# Reading a nanobody interface on a DUF1508 protein

A phenylalanine on one of the target's strands marked this site, lying against the framework of a nanobody (VHH) whose CDR3 loop ran along a second strand. The target was a DUF1508 domain-containing protein from Pseudomonadota, possibly a single domain of it.

Target sequence: MINGTAQEFSGLFNLPGEGFVAQLRNSTGTVLYDKQGLQFLILQRKESGLETRAAEEALARINTLSVTLAVQPV

Starting nanobody: QLQLQESGPGLVKPSETLSLTCTVSGGSVSSGGYYWGWIRQPPGKGLEWIGHIDYSGRTFYNPSLENRVTISVDTSKNQFSLKLSSVTAADTAVYYCARIRRLSPGVWDLDYRGQGTLVTVSS

All structures were computed, not measured, as was each verdict on whether a change helped, hurt or preserved binding. Numbering runs sequentially along each chain, without an antibody scheme.

At the start, the binder's framework residues L47 and W49 rested on target F13, with W49 also covering L15 and P16. In CDR2, H52 met target L15 and F60 met P16. CDR3 supplied a salt bridge, further packing, and backbone hydrogen bonds to target T30, L32 and D34. Each candidate carried one change to the binder and was compared with the working design, the best design up to that point.

## 1. W108I

The prediction for W108I was unfavorable. In CDR3, the tryptophan had lain against target L15, E18 and L32 while its backbone hydrogen-bonded to that of L32. With isoleucine, the complex could not be modelled reliably. A short, branched side chain plausibly could not cover the same surface, and W108 stayed.

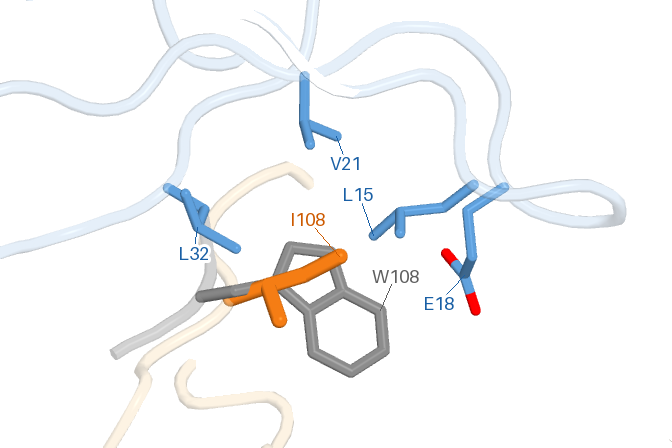
W108I beside target L15, E18, V21 and L32, with the old side chain gray, the new one orange and target residues blue. Dashes in these pictures mark polar contacts in a single prediction; some don't hold up in repeat predictions, and the text doesn't count them.

## 2. G106H

Predicted affinity for the target improved after G106H. The CDR3 glycine had offered only a backbone hydrogen bond to target D34. Histidine kept that bond and added hydrogen bonds and packing with D34 and the helix residue Q36. Its ring can donate or accept hydrogen bonds, which probably suited this polar corner. G106H entered the working design.

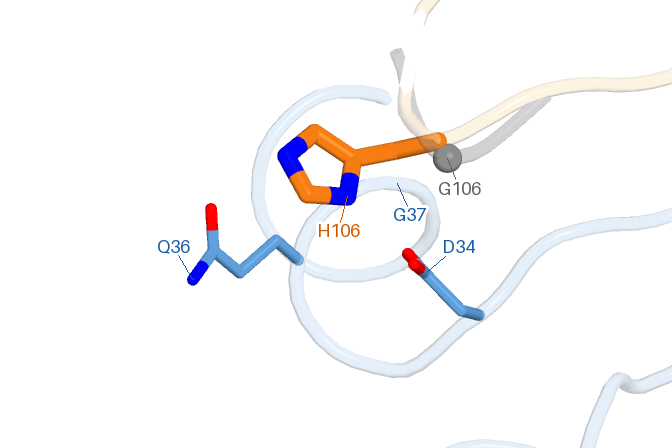
G106H with target D34, Q36 and G37.

## 3. R102N

Modelled engagement of the target waned sharply in the R102N variant. This CDR3 arginine had formed a salt bridge with target E18, which a short, neutral asparagine cannot do. The variant gave no dependable bound structure, however, so the loss could not be pinned on that bridge. R102 was retained.

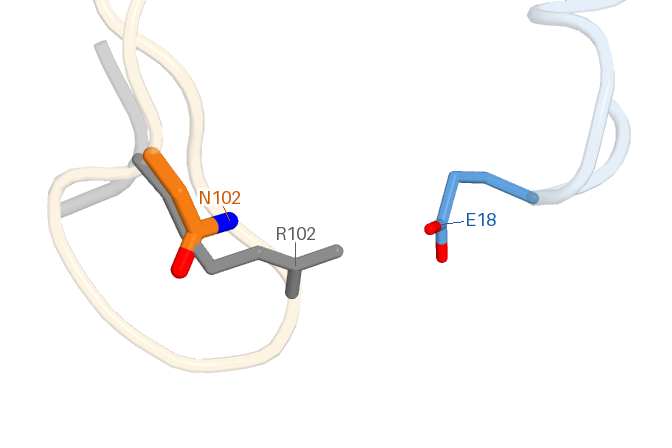
R102N with target E18.

## 4. F60K

Carrying F60K, the binder was predicted to bind about as before. The CDR2 phenylalanine had rested on target P16, whereas lysine only grazed it. Aromatic rings often pair well with proline, but this pairing seemed to contribute little. The working design kept F60.

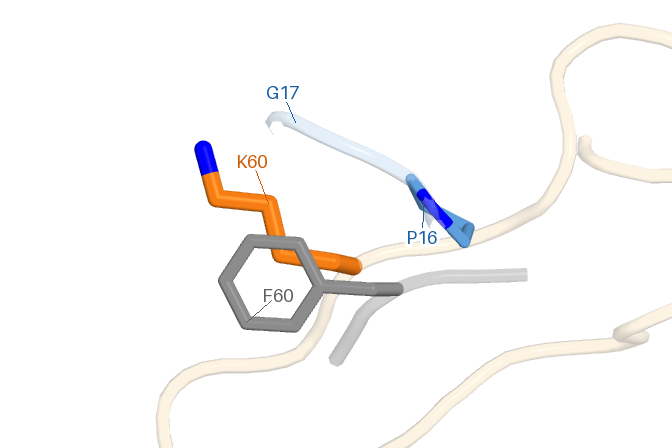
F60K near target P16 and G17.

## 5. W108F

Introduced into the working design, W108F produced a loss in predicted binding. In this background the tryptophan reached target V21 and D34 as well as L15, E18 and L32. Phenylalanine kept all but D34, and preserved the backbone bond to L32.

Elsewhere, binder L110 lost its backbone bond and packing with target T30, suggesting that the smaller ring unsettled the neighboring part of CDR3. Binder L47 gained contact with target F13, and binder R113 no longer sat near the like-charged target R25, but these apparently did not compensate. The change was dropped.

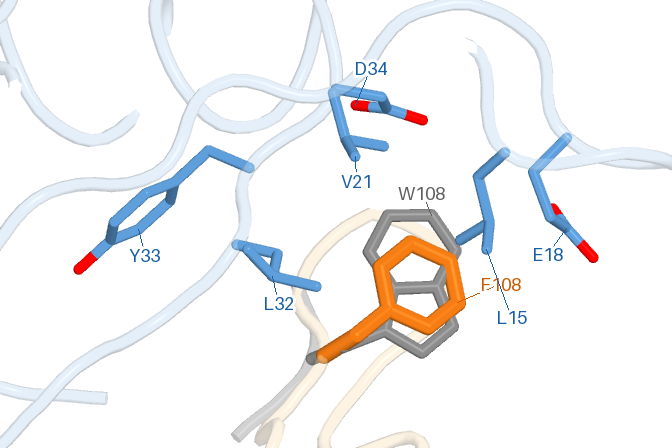
W108F among target L15, E18, V21, L32, Y33 and D34.

## 6. W108M

Changed by W108M, the binder was expected to bind less strongly. Methionine held on to target L15 and L32, including the backbone bond, but gave up E18, V21 and D34. Hydrophobicity alone seemed insufficient, since a flexible chain covers less than a broad, flat ring. Tryptophan remained.

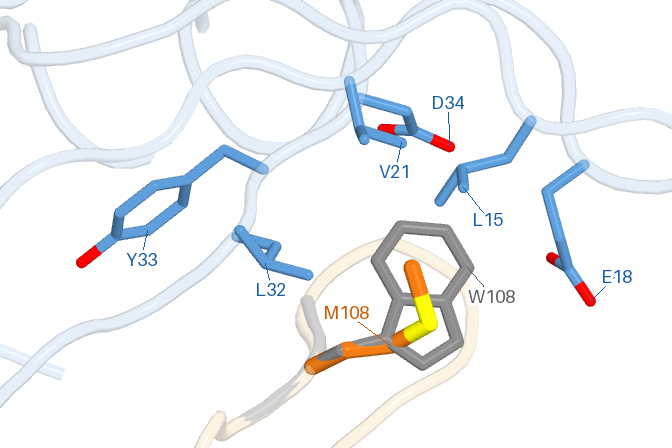
W108M among target L15, E18, V21, L32, Y33 and D34.

## 7. H106F

The computed effect of H106F was strongly unfavorable. Histidine had both packed and hydrogen-bonded with target D34 and Q36, and no trustworthy pose emerged with phenylalanine. The likely problem was a bulky ring with no polar atoms set against a carboxylate and an amide. H106 stayed.

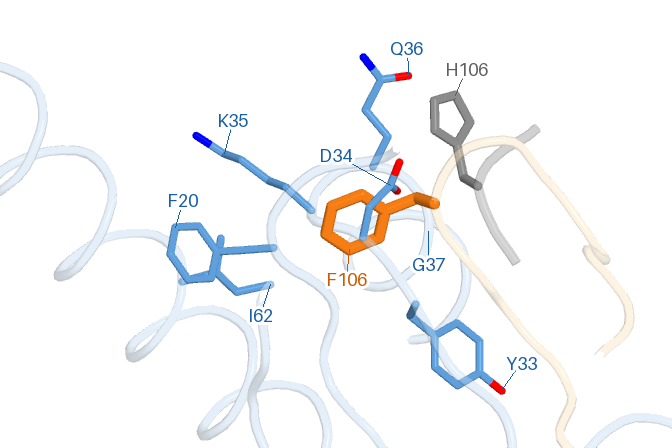
H106F laid onto the earlier design's pose, near target residues including Y33, D34, Q36 and G37.

## 8. R102L

After R102L, predicted affinity was essentially unchanged. Leucine gave up the salt bridge to target E18 and made no lasting contact in its place. Losing the bridge therefore could not by itself explain the large drop with asparagine. Perhaps arginine and leucine both supported the loop through their aliphatic carbons, though the contacts did not establish this. The working design kept R102.

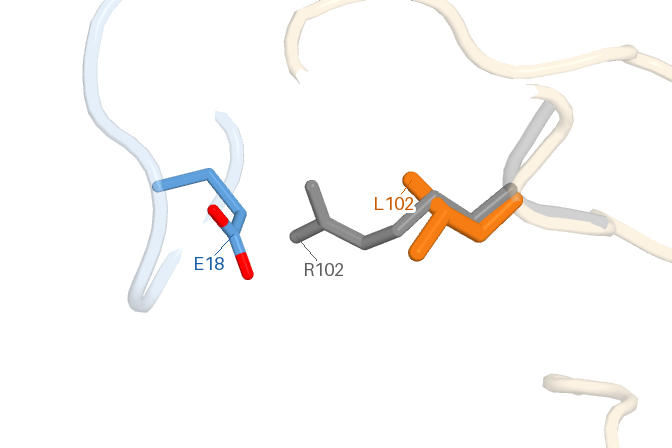
R102L with target E18.

## 9. W108Y

Engagement of the target by the W108Y variant weakened in the prediction. Tyrosine kept the packing on target L15, E18 and L32 and the backbone bond, and added a hydrogen bond to E18, while binder L47 gained contact with target F13. Yet the new ring missed target V21 and D34. The polar bond apparently did not repay the lost coverage, and the change was set aside.

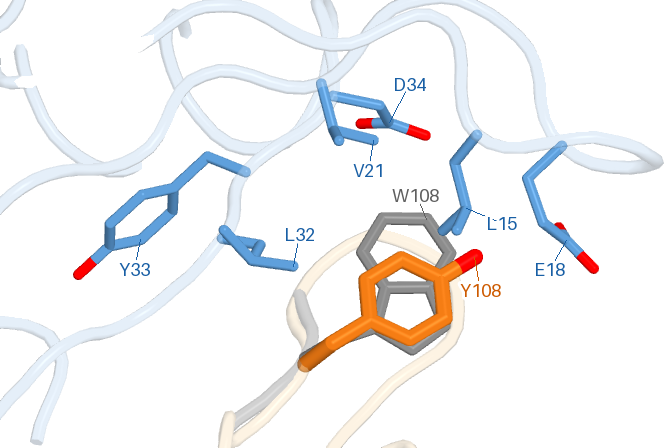
W108Y among target L15, E18, V21, L32, Y33 and D34.

## 10. D109Y

With D109Y, the binder was modelled as binding about as readily as before. The CDR3 aspartate had only brushed target T30 and V31. Tyrosine lay across G29, T30 and V31 and hydrogen-bonded to the backbone of T28. Added contact need not mean better predicted binding, and D109 was kept.

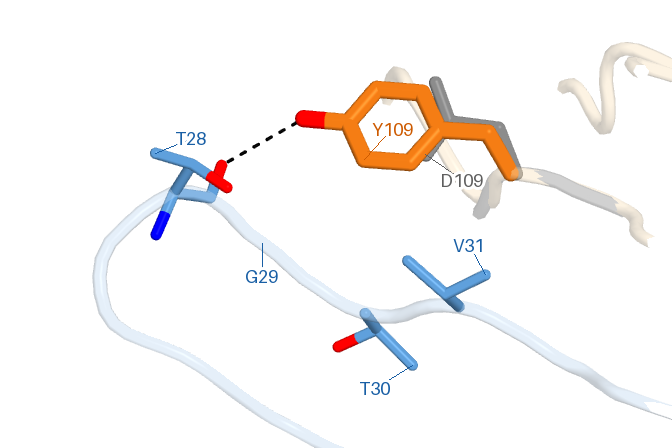
D109Y alongside target T28, G29, T30 and V31.

## 11. D111G

Placed in the working design, D111G produced a gain in predicted binding. This CDR3 aspartate had made no stable contact with the target, and glycine only skimmed target T30. Binder L47 gained packing on target F13, but that had also happened in unfavorable candidates, so the contacts explained little. Removing a charge or freeing the backbone may have helped the loop settle. D111G was carried forward with G106H.

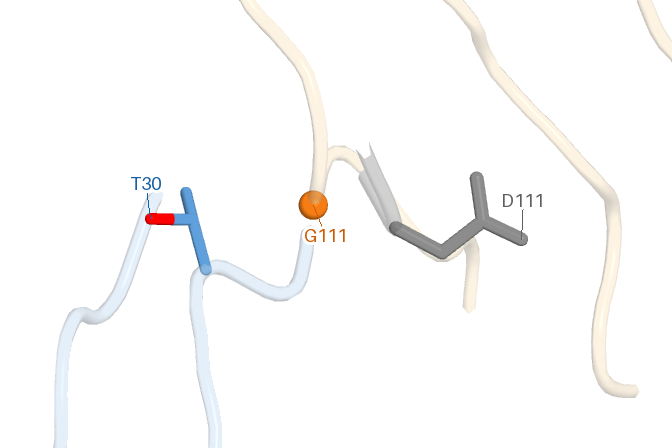
D111G near target T30.

## 12. L110I

Once changed by L110I, the binder was expected to hold the target less strongly. The CDR3 leucine had packed against target T30 and L32 and bonded backbone to backbone with T30. Isoleucine preserved the bond and the L32 contact but lost the packing on T30. Because the two residues are isomers, the result pointed to shape, with branching next to the backbone fitting less well. L110 remained.

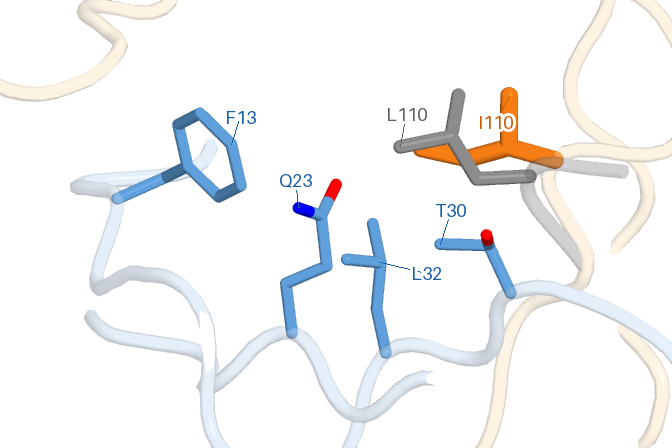
L110I with target F13, Q23, T30 and L32.

## 13. H106L

H106L was predicted to be highly unfavorable. In place of histidine's bonds and packing with target D34 and Q36, there was no reliable complex to inspect. Leucine thus echoed phenylalanine. Since glycine had allowed a bound pose, nonpolar bulk here seemed more harmful than having no side chain. Histidine was retained.

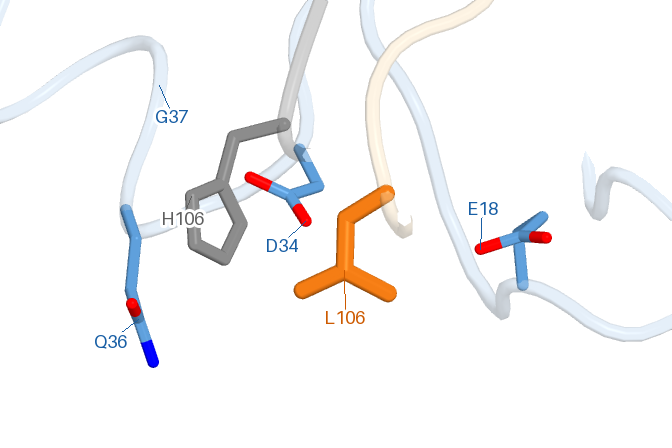
H106L laid onto the earlier design's pose, with target E18, D34, Q36 and G37.

## 14. F60N

Computed affinity for the target was reduced after F60N. Asparagine still lay against target P16, as phenylalanine had. The other difference, that binder R113 no longer sat near target R25, should if anything have eased repulsion. The contacts did not account for the loss, and F60 stayed.

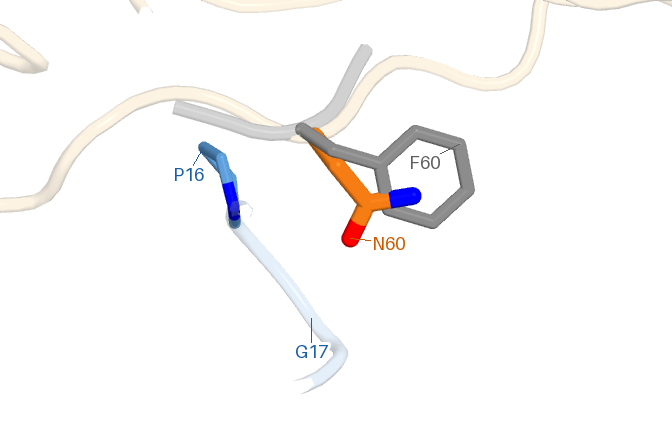
F60N near target P16 and G17.

## 15. W108F

Predicted engagement persisted about unchanged when W108F was tried in the design containing D111G. Here tryptophan and phenylalanine alike touched target L15, E18 and L32 and made the backbone bond to L32. Unlike in candidate 5, the tryptophan was not reaching V21 or D34, so there may have been less to lose. The same change can fare differently in another background. W108 was kept.

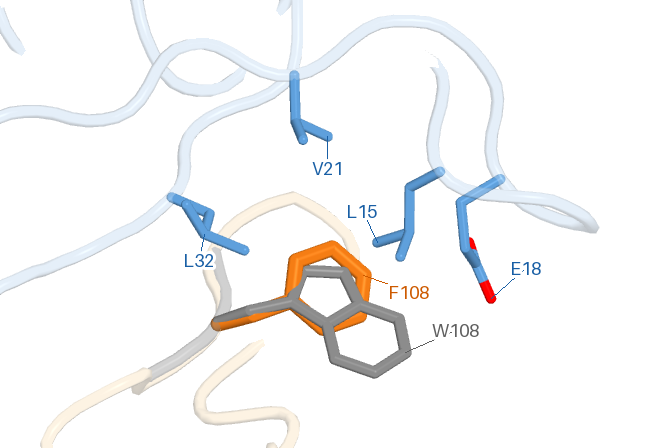
W108F with target L15, E18, V21 and L32.

## 16. I100L

Bearing I100L, the binder was predicted to bind the target more readily. Isoleucine, near the start of CDR3, had no consistent target contact, whereas leucine came just within reach of target L15 and L32. Moving the branch outward may have filled the edge of this hydrophobic patch better, although such light contact was only a partial explanation. I100L joined the working design.

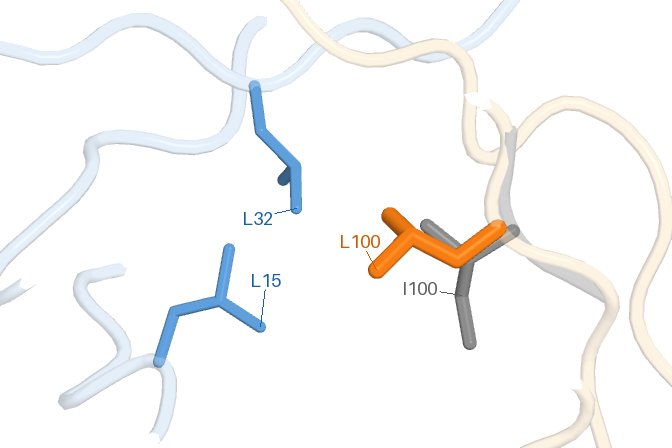
I100L with target L15 and L32.

## 17. F60K

Introduced into this later working design, F60K produced no appreciable change in predicted binding. This time phenylalanine only grazed target P16 and lysine lay against it, while binder H52 lost its own contact with that proline. One contact may simply have replaced another. The change was not adopted.

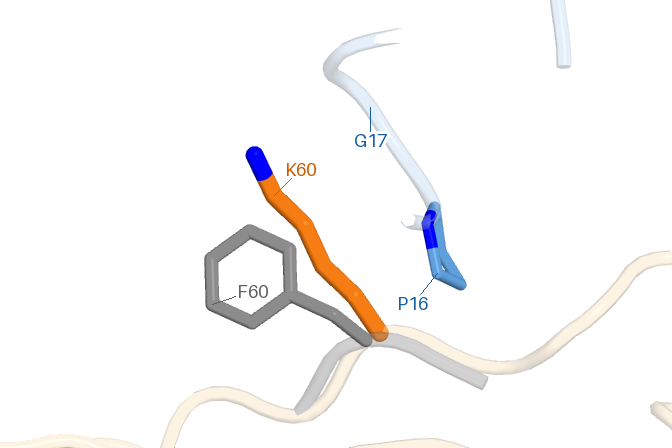
F60K beside target P16 and G17.

## 18. D109Q

With the change D109Q, the binder was expected to bind less strongly. Glutamine, like aspartate, made only glancing contact with target T30. The differences lay in the framework, where I39 lost its packing on target F13 and R113 its hydrogen bond to target Q23. That suggested a shift in how the binder sat, though the local contacts offered no cause. D109 remained.

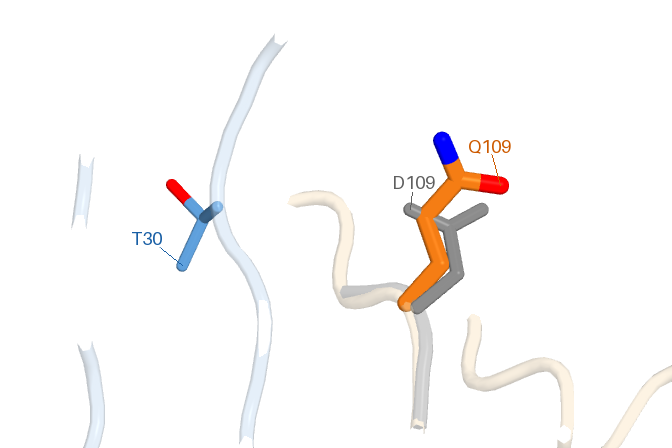
D109Q near target T30.

## The resulting design

The best design overall was candidate 16, which combined I100L, G106H and D111G. Its predicted binding was far better than that of the starting nanobody, and its interface was modelled with confidence.

Final nanobody: QLQLQESGPGLVKPSETLSLTCTVSGGSVSSGGYYWGWIRQPPGKGLEWIGHIDYSGRTFYNPSLENRVTISVDTSKNQFSLKLSSVTAADTAVYYCARLRRLSPHVWDLGYRGQGTLVTVSS

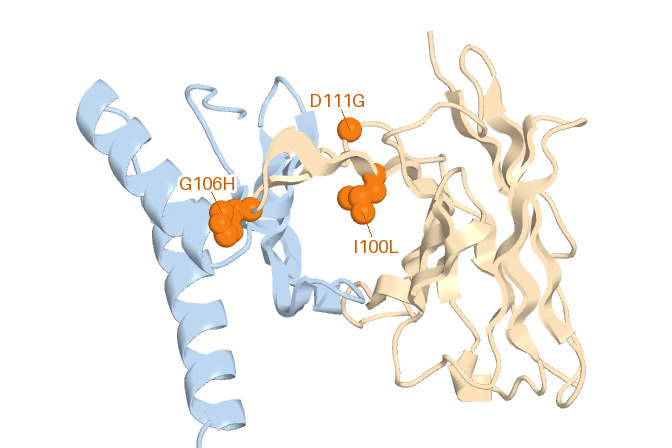
The whole final complex, with the target pale blue, the binder pale orange and the side chains that differ from the start as orange spheres.

## What this target wants from a binder

The predictions favored a CDR3 that followed the target's backbone, with binder positions 106, 108 and 110 hydrogen-bonded to target D34, L32 and T30, respectively. Position 106 did best with histidine, a polar ring facing target D34 and Q36. Position 108 favored tryptophan spread over the target's L15, V21 and L32 patch, and phenylalanine matched it in only one background. Leucine was preferred to isoleucine at both 100 and 110, and glycine to aspartate at 111.

Around this core, binder I39, L47 and W49 gathered on target F13, H52 met target P16, V107 lay on target Y33, and R113 bonded to target Q23. None of these was varied, so their preferences remained untested.

The predictions argued most strongly against nonpolar bulk at 106 and asparagine at 102. They also disfavored isoleucine, methionine or tyrosine at 108, asparagine at 60 and glutamine at 109. Lysine at 60, tyrosine at 109 and leucine at 102 were tolerated without benefit, the last suggesting that even the salt bridge to target E18 was dispensable.